The target is the epsilon chain of chloroplast ATP synthase from Pentapetalae, a subunit of the enzyme that makes ATP in photosynthesis.

Target sequence: MTLNLCVLTPNRTVWDSEVKEIILSTNSGQIGVLKNHAPIATALDIGILKIRLTNQQWVTMALMGGFARIGNNEITILVNDAEKSIDIDPQEAQQTLKIAEANLNKAEGKRQTIEANLALRRARTRVETILESINRF

The site lies mainly on two helical stretches, around target residues 90–101 and 120–134, and extends into the tail ending at Phe137. The binder is a nanobody, numbered sequentially along its chain rather than by an antibody scheme.

Starting nanobody: EVQLVESGGGLVQAGGSLGLSCSASGLTSSILAMGWYRQAPGKQREFVARILESGFTDYADTVKGRFTISRDNAKNTVYLQMNSLKPEDTAVYYCSSVTISYEDYWGQGTLVTVSS

Modelled complex:
């Protein structure tokens, strides 16, 4: 029996393979998932997914909110967007974060503030995904 | 040559305070983040605190509310103010720096010992 992970966006399959473990950031905290984990269905906020491969290497991925279902050694993650750390340009990610901060500082009214905060959380998570992928021993 | 140099480690009684600093020199790329990690004897190195170039901070749950990270961009220096220290905080504290070129640099570490 193997643990299988599928990560989907509306437009594509981002990940579909056997894995050893994931660490998933949920609205109520982090959960680690190994094979034979009890069934879970949960909403996902903007956060980081860590994937341990069968060769014991880790992959780090930014998730832009969605839903996860775990059961029968299958993990299905449906998200609005996803980026692997290796696909994120650090200079562009840092620039996008600066723009998102400026936009929040300029935001007027409730709608603009909500949208600016969401953009800021996404931009910050992209930078943090890079950092999580590098700061392992 | 890139060097990260920590200072400020030492022996302190439980409940006390200690400030660490780390200066980075020789960097050729812009900093993405600087931070602190720690390693207790027989344990893996663990995240303590991080500050992004933009100023956003992040902390391990075990140190939130007790530790404060800050940065002096003009000198490429990061600080860790540690308050309400516990014996569990005893470790070698390492400064780290990550650049926009994915360069990952570490200091030699500074020992912090918190006695009961």
């Amino acid at each position: 029996m193997t643990l299988n992970l599928c990560v989907l966006t509306p437009n594509r399959t981002v990940w579909d393979s056997e894995v050893k473990e994931i660490i998933l950031s949920t609205n109520s905290g982090q959960i680690g998932v190994l094979k034979n984990h009890a069934p879970i269905a949960t909403a996902l906020d903007i956060g980081i997914l860590k994937i341990r491969l069968t060769n014991q290497q880790w992959v780090t991925m930014a998730l832009m909110g969605g839903f996860a279902r775990i059961g029968n050694n299958e993990i299905t993650i449906l998200v609005n967007d996803a980026e692997k750390s290796i696909d994120i340009d650090p200079q562009e990610a840092q620039q996008t974060l600066k723009i998102a901060e400026a936009n929040l500082n300029k935001a007027e009214g409730k709608r603009q503030t909500i949208e600016a905060n969401l953009a800021l959380r996404r931009a910050r998570t992209r930078v943090e995904t890079i950092l999580e992928s590098i700061n392992r021993f | 040559e890139v060097q990260l140099v920590e200072s400020g480690g030492g022996l302190v009684q439980a409940g006390g305070s200690l400030g660490l600093s780390c200066s980075a020199s020789g960097l050729t790329s812009s900093i993405l983040a600087m931070g602190w990690y720690r390693q207790a004897p027989g344990k893996q190195r663990e995240f303590v605190a991080r500050i992004l170039e933009s100023g956003f901070t992040d902390y391990a749950d075990t140190v939130k509310g007790r530790f404060t990270i800050s940065r002096d961009n003009a000198k490429n220096t990061v600080y860790l103010q540690m308050n309400s220290l516990k014996p569990e905080d005893t470790a070698v504290y390492y400064c780290s720096s990550v650049t926009i070129s994915y360069e990952d640099y570490w200091g030699q570490g500074t020992l912090v010992t918190v006695s009961s």

All structures and outcomes here come from computational predictions of the interface, not from measurements. Each variant is built on the best design so far, the incumbent, and compared with it.

What happens with A33Y, in the nanobody's CDR1?

Result: Predicted binding is much weaker. The binder's Ala33 rests against the target's Leu131, whereas the tyrosine variant cannot be placed reliably. A methyl group so near the helix may leave no room for a ring.

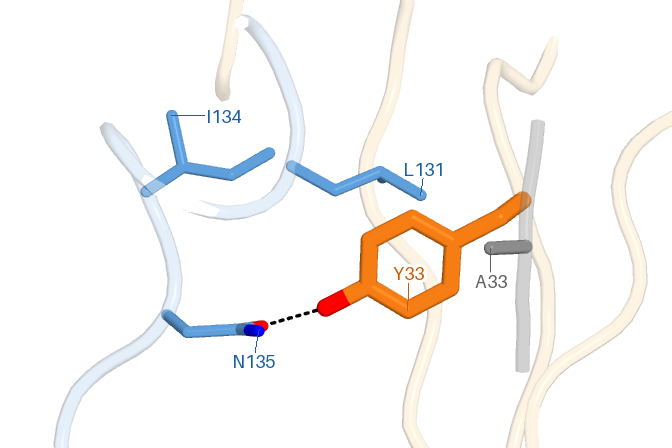
A33Y with target Leu131, Ile134 and Asn135; in the close-ups the old side chain is gray, the new one orange and the target's residues blue. Here and below, any dashes link polar atoms that lie close in one sampled model; a bond that most other predictions lack is treated as absent in the text.

How do R50Q and S54Y fare together in CDR2?

Result: The pair is predicted to diminish binding sharply. The binder's Arg50 lies against target Leu131, and its Ser54 against Leu97. The replacements remove a positive charge and add a bulky ring, but without a trustworthy model of the complex neither can be singled out.

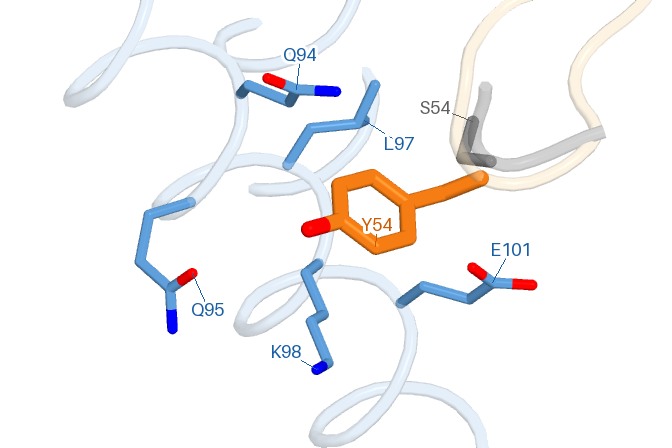
S54Y with target Gln94, Leu97, Lys98 and Glu101.

What about S54K in CDR2 with V98M in CDR3?

Result: This is a far poorer predicted binder, with no dependable binding arrangement. In the incumbent, Ser54 touches target Leu97 and Val98 meets target Leu131 and Ile134. Lysine might be repelled by the target's nearby Lys98, or methionine might be too long for valine's space.

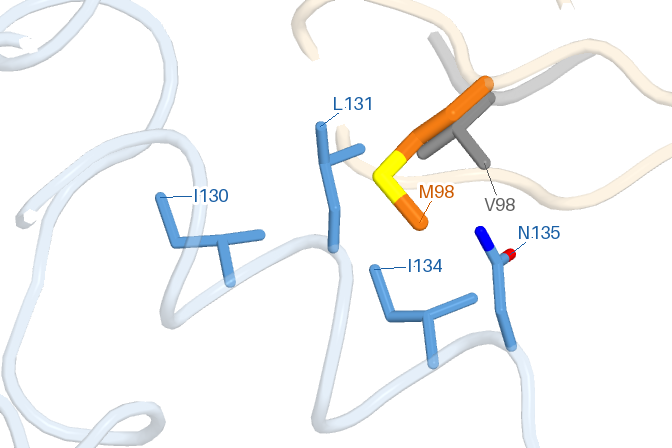
V98M, with the variant laid onto the earlier design's pose, beside target Ile130, Leu131, Ile134 and Asn135.

What does L52Y do in CDR2?

Result: Predicted binding is far weaker. The binder's Leu52 makes a hydrophobic contact with target Val127, and with tyrosine the prediction finds no convincing fit. The larger, rigid side chain may be hard to accommodate against the helix.

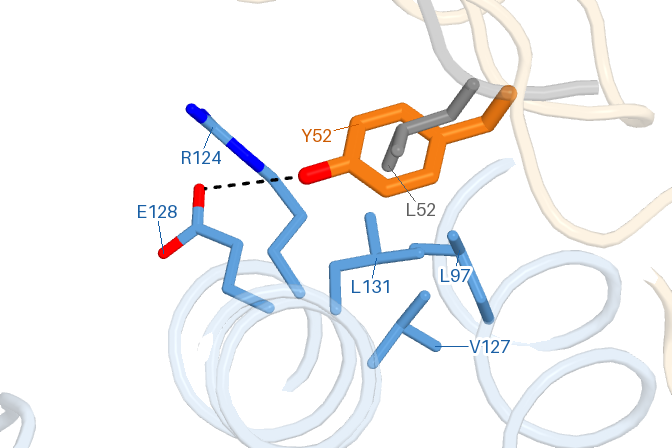
L52Y with target Leu97, Arg124, Val127, Glu128 and Leu131.

How does A33L fare in CDR1?

Result: It is predicted to diminish binding greatly. Alanine's contact with target Leu131 gives way to a complex too uncertain to interpret. Since both an aromatic and an aliphatic replacement fare badly, size is the likely problem here.

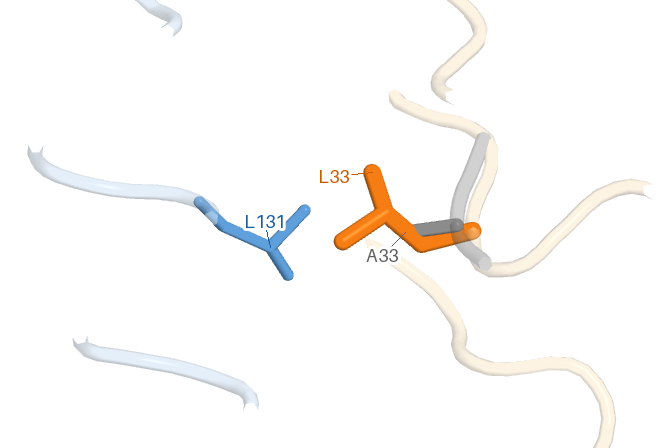
A33L, with the variant laid onto the earlier design's pose, beside target Leu131.

What follows from D104N, in CDR3?

Result: Predicted binding is essentially unchanged, and the incumbent stays. Asparagine keeps aspartate's contact with target Ile134 and adds a hydrogen bond to Asn135. The negative charge seems dispensable, and the new bond brings no clear gain, perhaps because water serves these polar groups equally well.

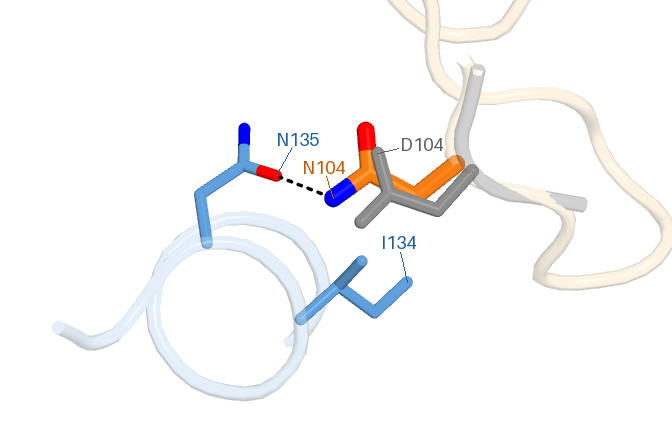
D104N with target Ile134 and Asn135.

What happens when L32T in CDR1 joins I100V in CDR3?

Result: The variant is a much poorer predicted binder, and its position on the target is unresolved. The binder's Leu32 spans target Gln94, Val127, Ile130 and Leu131, while its Ile100 touches Gln91. Both replacements shed hydrophobic surface. Leu32's wider reach makes it the likelier loss, though the pair cannot establish that.

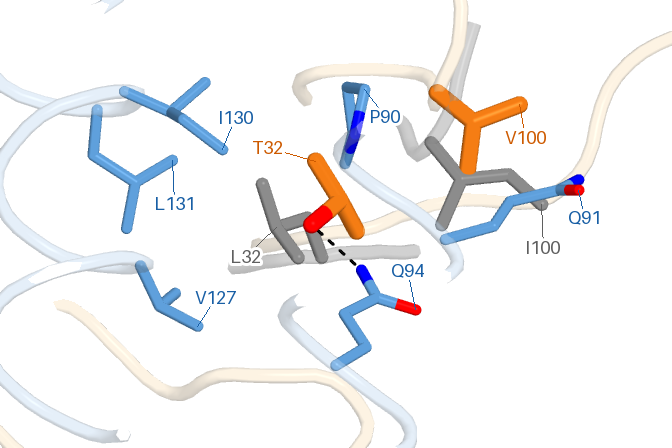
L32T and I100V with target Pro90, Gln91, Gln94, Val127, Ile130 and Leu131.

What is the effect of S54E in CDR2?

Result: Predicted binding is stronger, and this variant becomes the incumbent. Glutamate keeps serine's contact with target Leu97 and also reaches Lys98, while the binder's Glu53 loses its salt bridge to that lysine. A longer, acidic side chain may suit the lysine's surroundings, although the contact is modelled as packing rather than a new salt bridge.

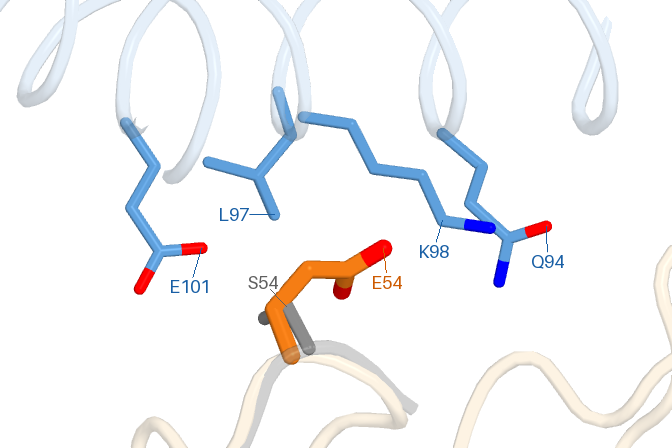
S54E with target Gln94, Leu97, Lys98 and Glu101.

With Glu54 in place, how does L52F fare in CDR2?

Result: It is predicted to diminish binding substantially. Phenylalanine retains leucine's contact with target Val127 and adds Leu131. However, the binder's Leu32 leaves Val127 and Ile130, and its Ile31 loses a backbone hydrogen bond to Gln94, though Ile100 gains one. Binder Glu54 and Asp58 also sit near like charges, target Glu101 and Glu128. The ring appears to win its contact by unsettling its neighbours.

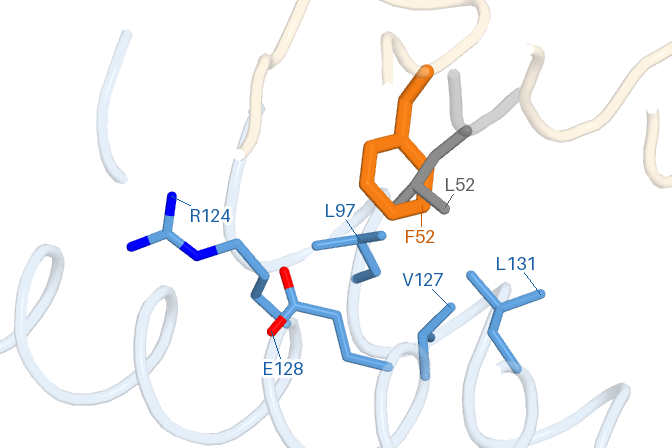
L52F with target Leu97, Arg124, Val127, Glu128 and Leu131.

What comes of pairing E54L and F56M in CDR2?

Result: Predicted binding is much weaker. Leu54 stays beside target Lys98 but trades Leu97 for Gln94. The binder's Phe56 covers target Leu97, Glu101, Leu120 and Arg124, of which methionine keeps only Leu97 and Arg124. Binder Leu32 again slips off Val127 and Ile130. A new salt bridge from binder Asp104 to target Arg136 apparently cannot offset the lost packing.

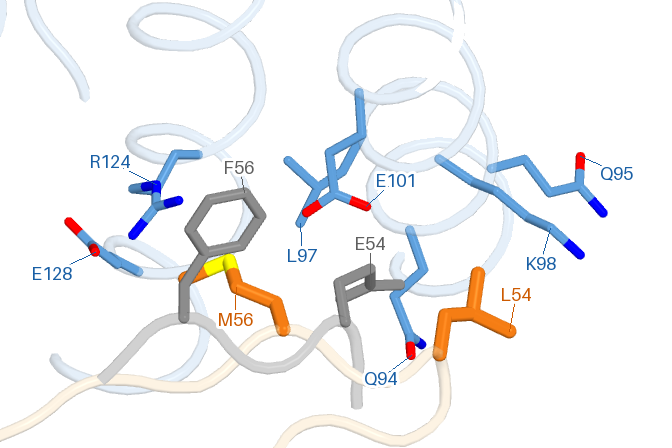
E54L and F56M with target Gln94, Leu97, Lys98, Glu101 and Arg124.

How does L32Y in CDR1 combine with Y102L in CDR3?

Result: This is a poorer predicted binder. Tyr32 touches target Pro90 and hydrogen-bonds to its backbone, but gives up leucine's contacts with Val127 and Ile130. Leu102 keeps the old tyrosine's contacts with target Pro90, Ile130 and Ile134, without its hydrogen bonds to the Ser85 and Ile88 backbone. Binder Phe56 also leaves Leu120. Either replacement could contribute.

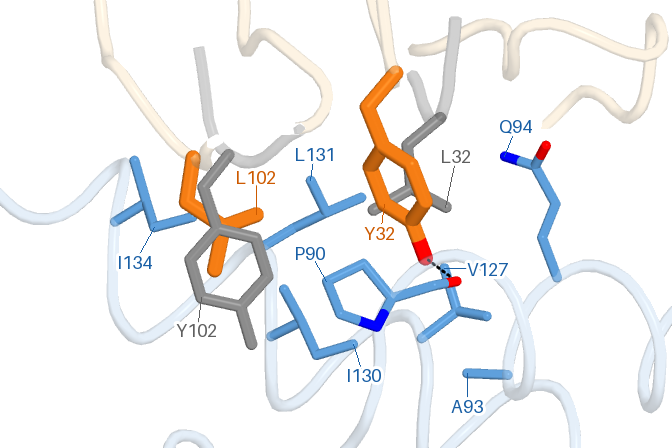
L32Y and Y102L with target Pro90, Gln94, Val127, Ile130, Leu131 and Ile134.

What does F56Y do in CDR2?

Result: Predicted binding is weaker. Tyrosine holds on to target Arg124 but loses Leu97, Glu101 and Leu120, and the backbone of binder Thr57 no longer hydrogen-bonds to Arg124. Burying a hydroxyl among leucines is costly, which may explain why the ring shifts.

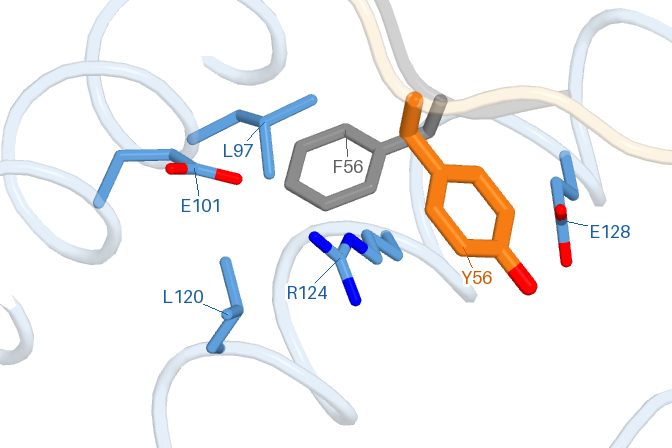
F56Y with target Leu97, Glu101, Leu120 and Arg124.

How does L32I fare in CDR1?

Result: The replacement is predicted to diminish binding. Isoleucine touches only target Gln94, abandoning Val127, Ile130 and Leu131. Binder Leu52 also loses Val127, and Phe56 loses Leu97. Isoleucine has leucine's size but branches closer to the backbone, so shape seems to matter as well as hydrophobicity.

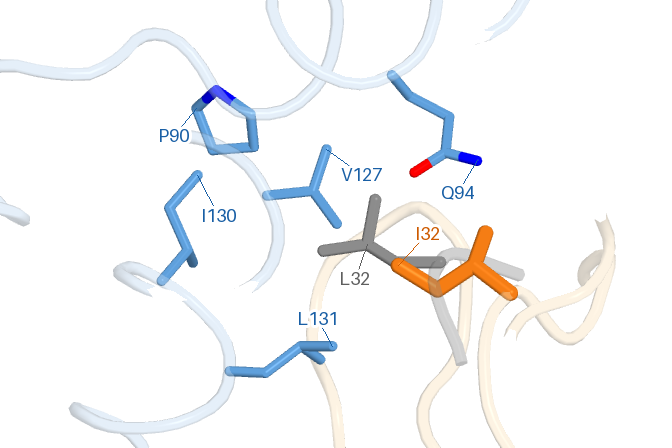
L32I with target Gln94, Val127, Ile130 and Leu131.

What about L52F together with F56I in CDR2?

Result: The combination is a far poorer predicted binder. Phe52 spreads from target Val127 onto Leu97, Arg124 and Leu131, while Ile56 retains only Glu101. Binder Arg50 gains a salt bridge to target Glu128, but Leu32 loses Val127 and Ile130, as with L52F alone. Shrinking position 56 evidently does not make up for enlarging 52.

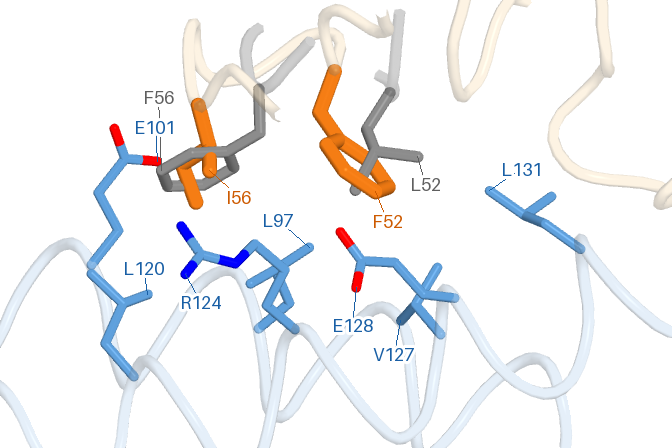
L52F and F56I with target Leu97, Glu101, Leu120, Arg124, Val127 and Leu131.

What is the effect of F56W in CDR2?

Result: The variant's predicted binding is weaker. Tryptophan keeps target Leu120 and Arg124 but misses Leu97 and Glu101. Farther away, the binder's framework Tyr37 loses its hydrogen bond and packing with target Asn135. The larger ring may shift how the whole nanobody sits.

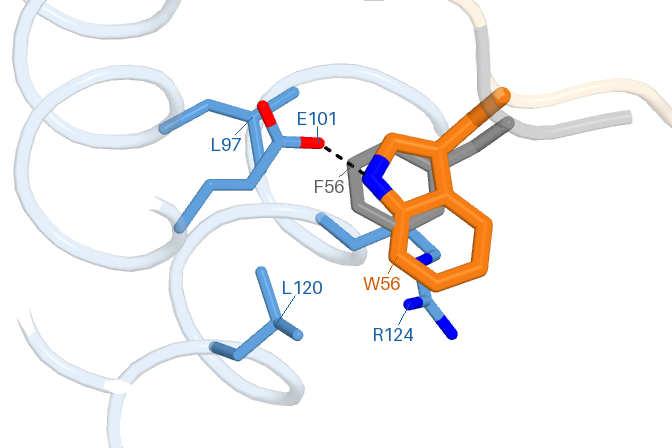
F56W with target Leu97, Glu101, Leu120 and Arg124.

How do L52D in CDR2 and V98I in CDR3 fare?

Result: Together they are predicted to diminish binding severely, and no credible complex emerges. Aspartate puts a charge where binder Leu52 meets target Val127, and isoleucine adds bulk where binder Val98 meets Leu131 and Ile134. Burying a charge is a plausible cost, but the effects cannot be separated.

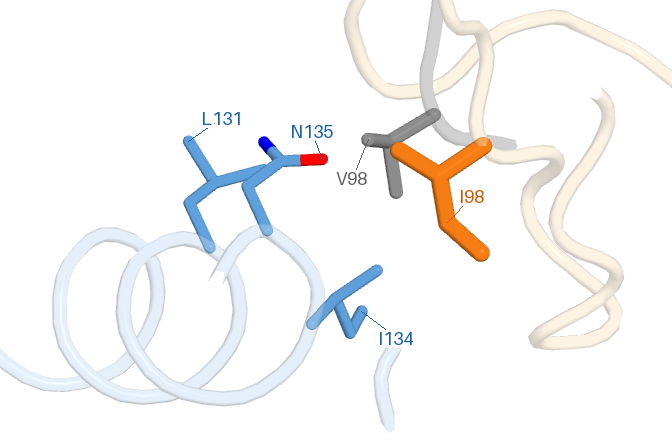
V98I with target Leu131, Ile134 and Asn135.

What happens with E54S in CDR2 and Y102L in CDR3?

Result: This is a better predicted binder and becomes the incumbent. The restored Ser54 touches target Leu97 but not Lys98. Leu102 rests on target Pro90 and Ile134, giving up tyrosine's contact with Ile130 and its hydrogen bonds to the Ser85 and Ile88 backbone. Binder Glu53 gains Gln94, while Ile31 loses its hydrogen bond there and Leu32 leaves Ile130.

These mostly lost contacts do not explain the gain. Still, the variant differs from the starting nanobody only by Y102L and is predicted to bind more strongly than it, so leucine earns the credit in that comparison.

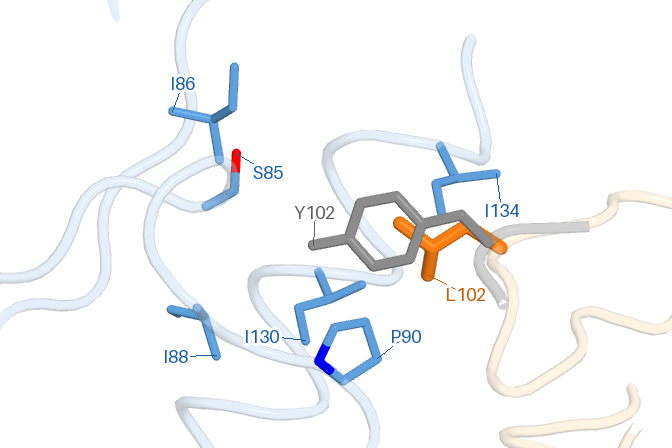
Y102L with target Ser85, Ile88, Pro90, Ile130 and Ile134.

With Ser54 and Leu102 in place, how do L32Y in CDR1 and V98I in CDR3 fare?

Result: Predicted binding is far weaker. Tyr32 gains hydrogen bonds with target Pro90 and Gln94 but loses Val127, and Ile98 keeps Ile134 while trading Leu131 for Arg136. Binder Ala33 leaves Leu131, Ser54 leaves Leu97, and Thr57 loses its hydrogen bond to Arg124. The added bulk may disturb the fit along the helices, though neither replacement is isolated.

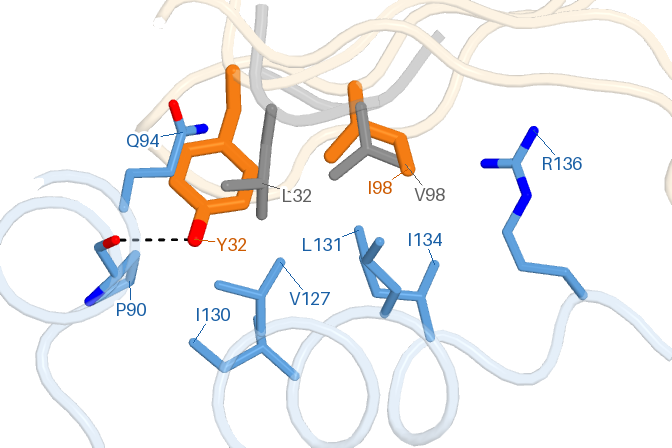
L32Y and V98I with target Pro90, Gln94, Val127, Leu131, Ile134 and Arg136.

The best design overall is the starting nanobody with Y102L alone, since S54E is adopted and later reversed. It is a better predicted binder than the start, with moderate confidence in its modelled interface.

Final nanobody: EVQLVESGGGLVQAGGSLGLSCSASGLTSSILAMGWYRQAPGKQREFVARILESGFTDYADTVKGRFTISRDNAKNTVYLQMNSLKPEDTAVYYCSSVTISLEDYWGQGTLVTVSS

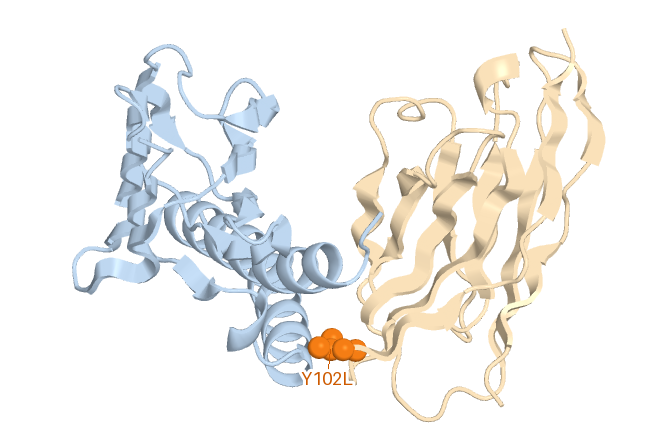
The whole final complex, with the target pale blue, the binder pale orange and the side chain that differs from the start as orange spheres.

The predictions favor closely fitted nonpolar side chains over the target's Val127, Leu131 and Ile134. On the binder, that means leucine at 32 and 52 and a small alanine at 33. Valine at 98 is worth keeping, though it is only ever replaced alongside another residue. Phenylalanine at 56 spans target Leu97, Leu120 and Arg124 better than tyrosine or tryptophan does, and leucine at 102 suits Pro90 and Ile134.

Polar positions appear more forgiving. Binder position 54 takes serine or glutamate, with glutamate favored while 102 is tyrosine, and 104 takes aspartate or asparagine. In the final model, binder Tyr37 hydrogen-bonds to target Asn135, the Thr57 backbone bonds to Arg124, Arg50 pairs with Glu132, and Trp106 rests on Phe137, though their individual contributions are untested.

The predictions argue against added bulk at binder position 33, aromatic rings at 52, altered branching at 32, and new hydrogen bonds or salt bridges gained at the expense of the hydrophobic fit.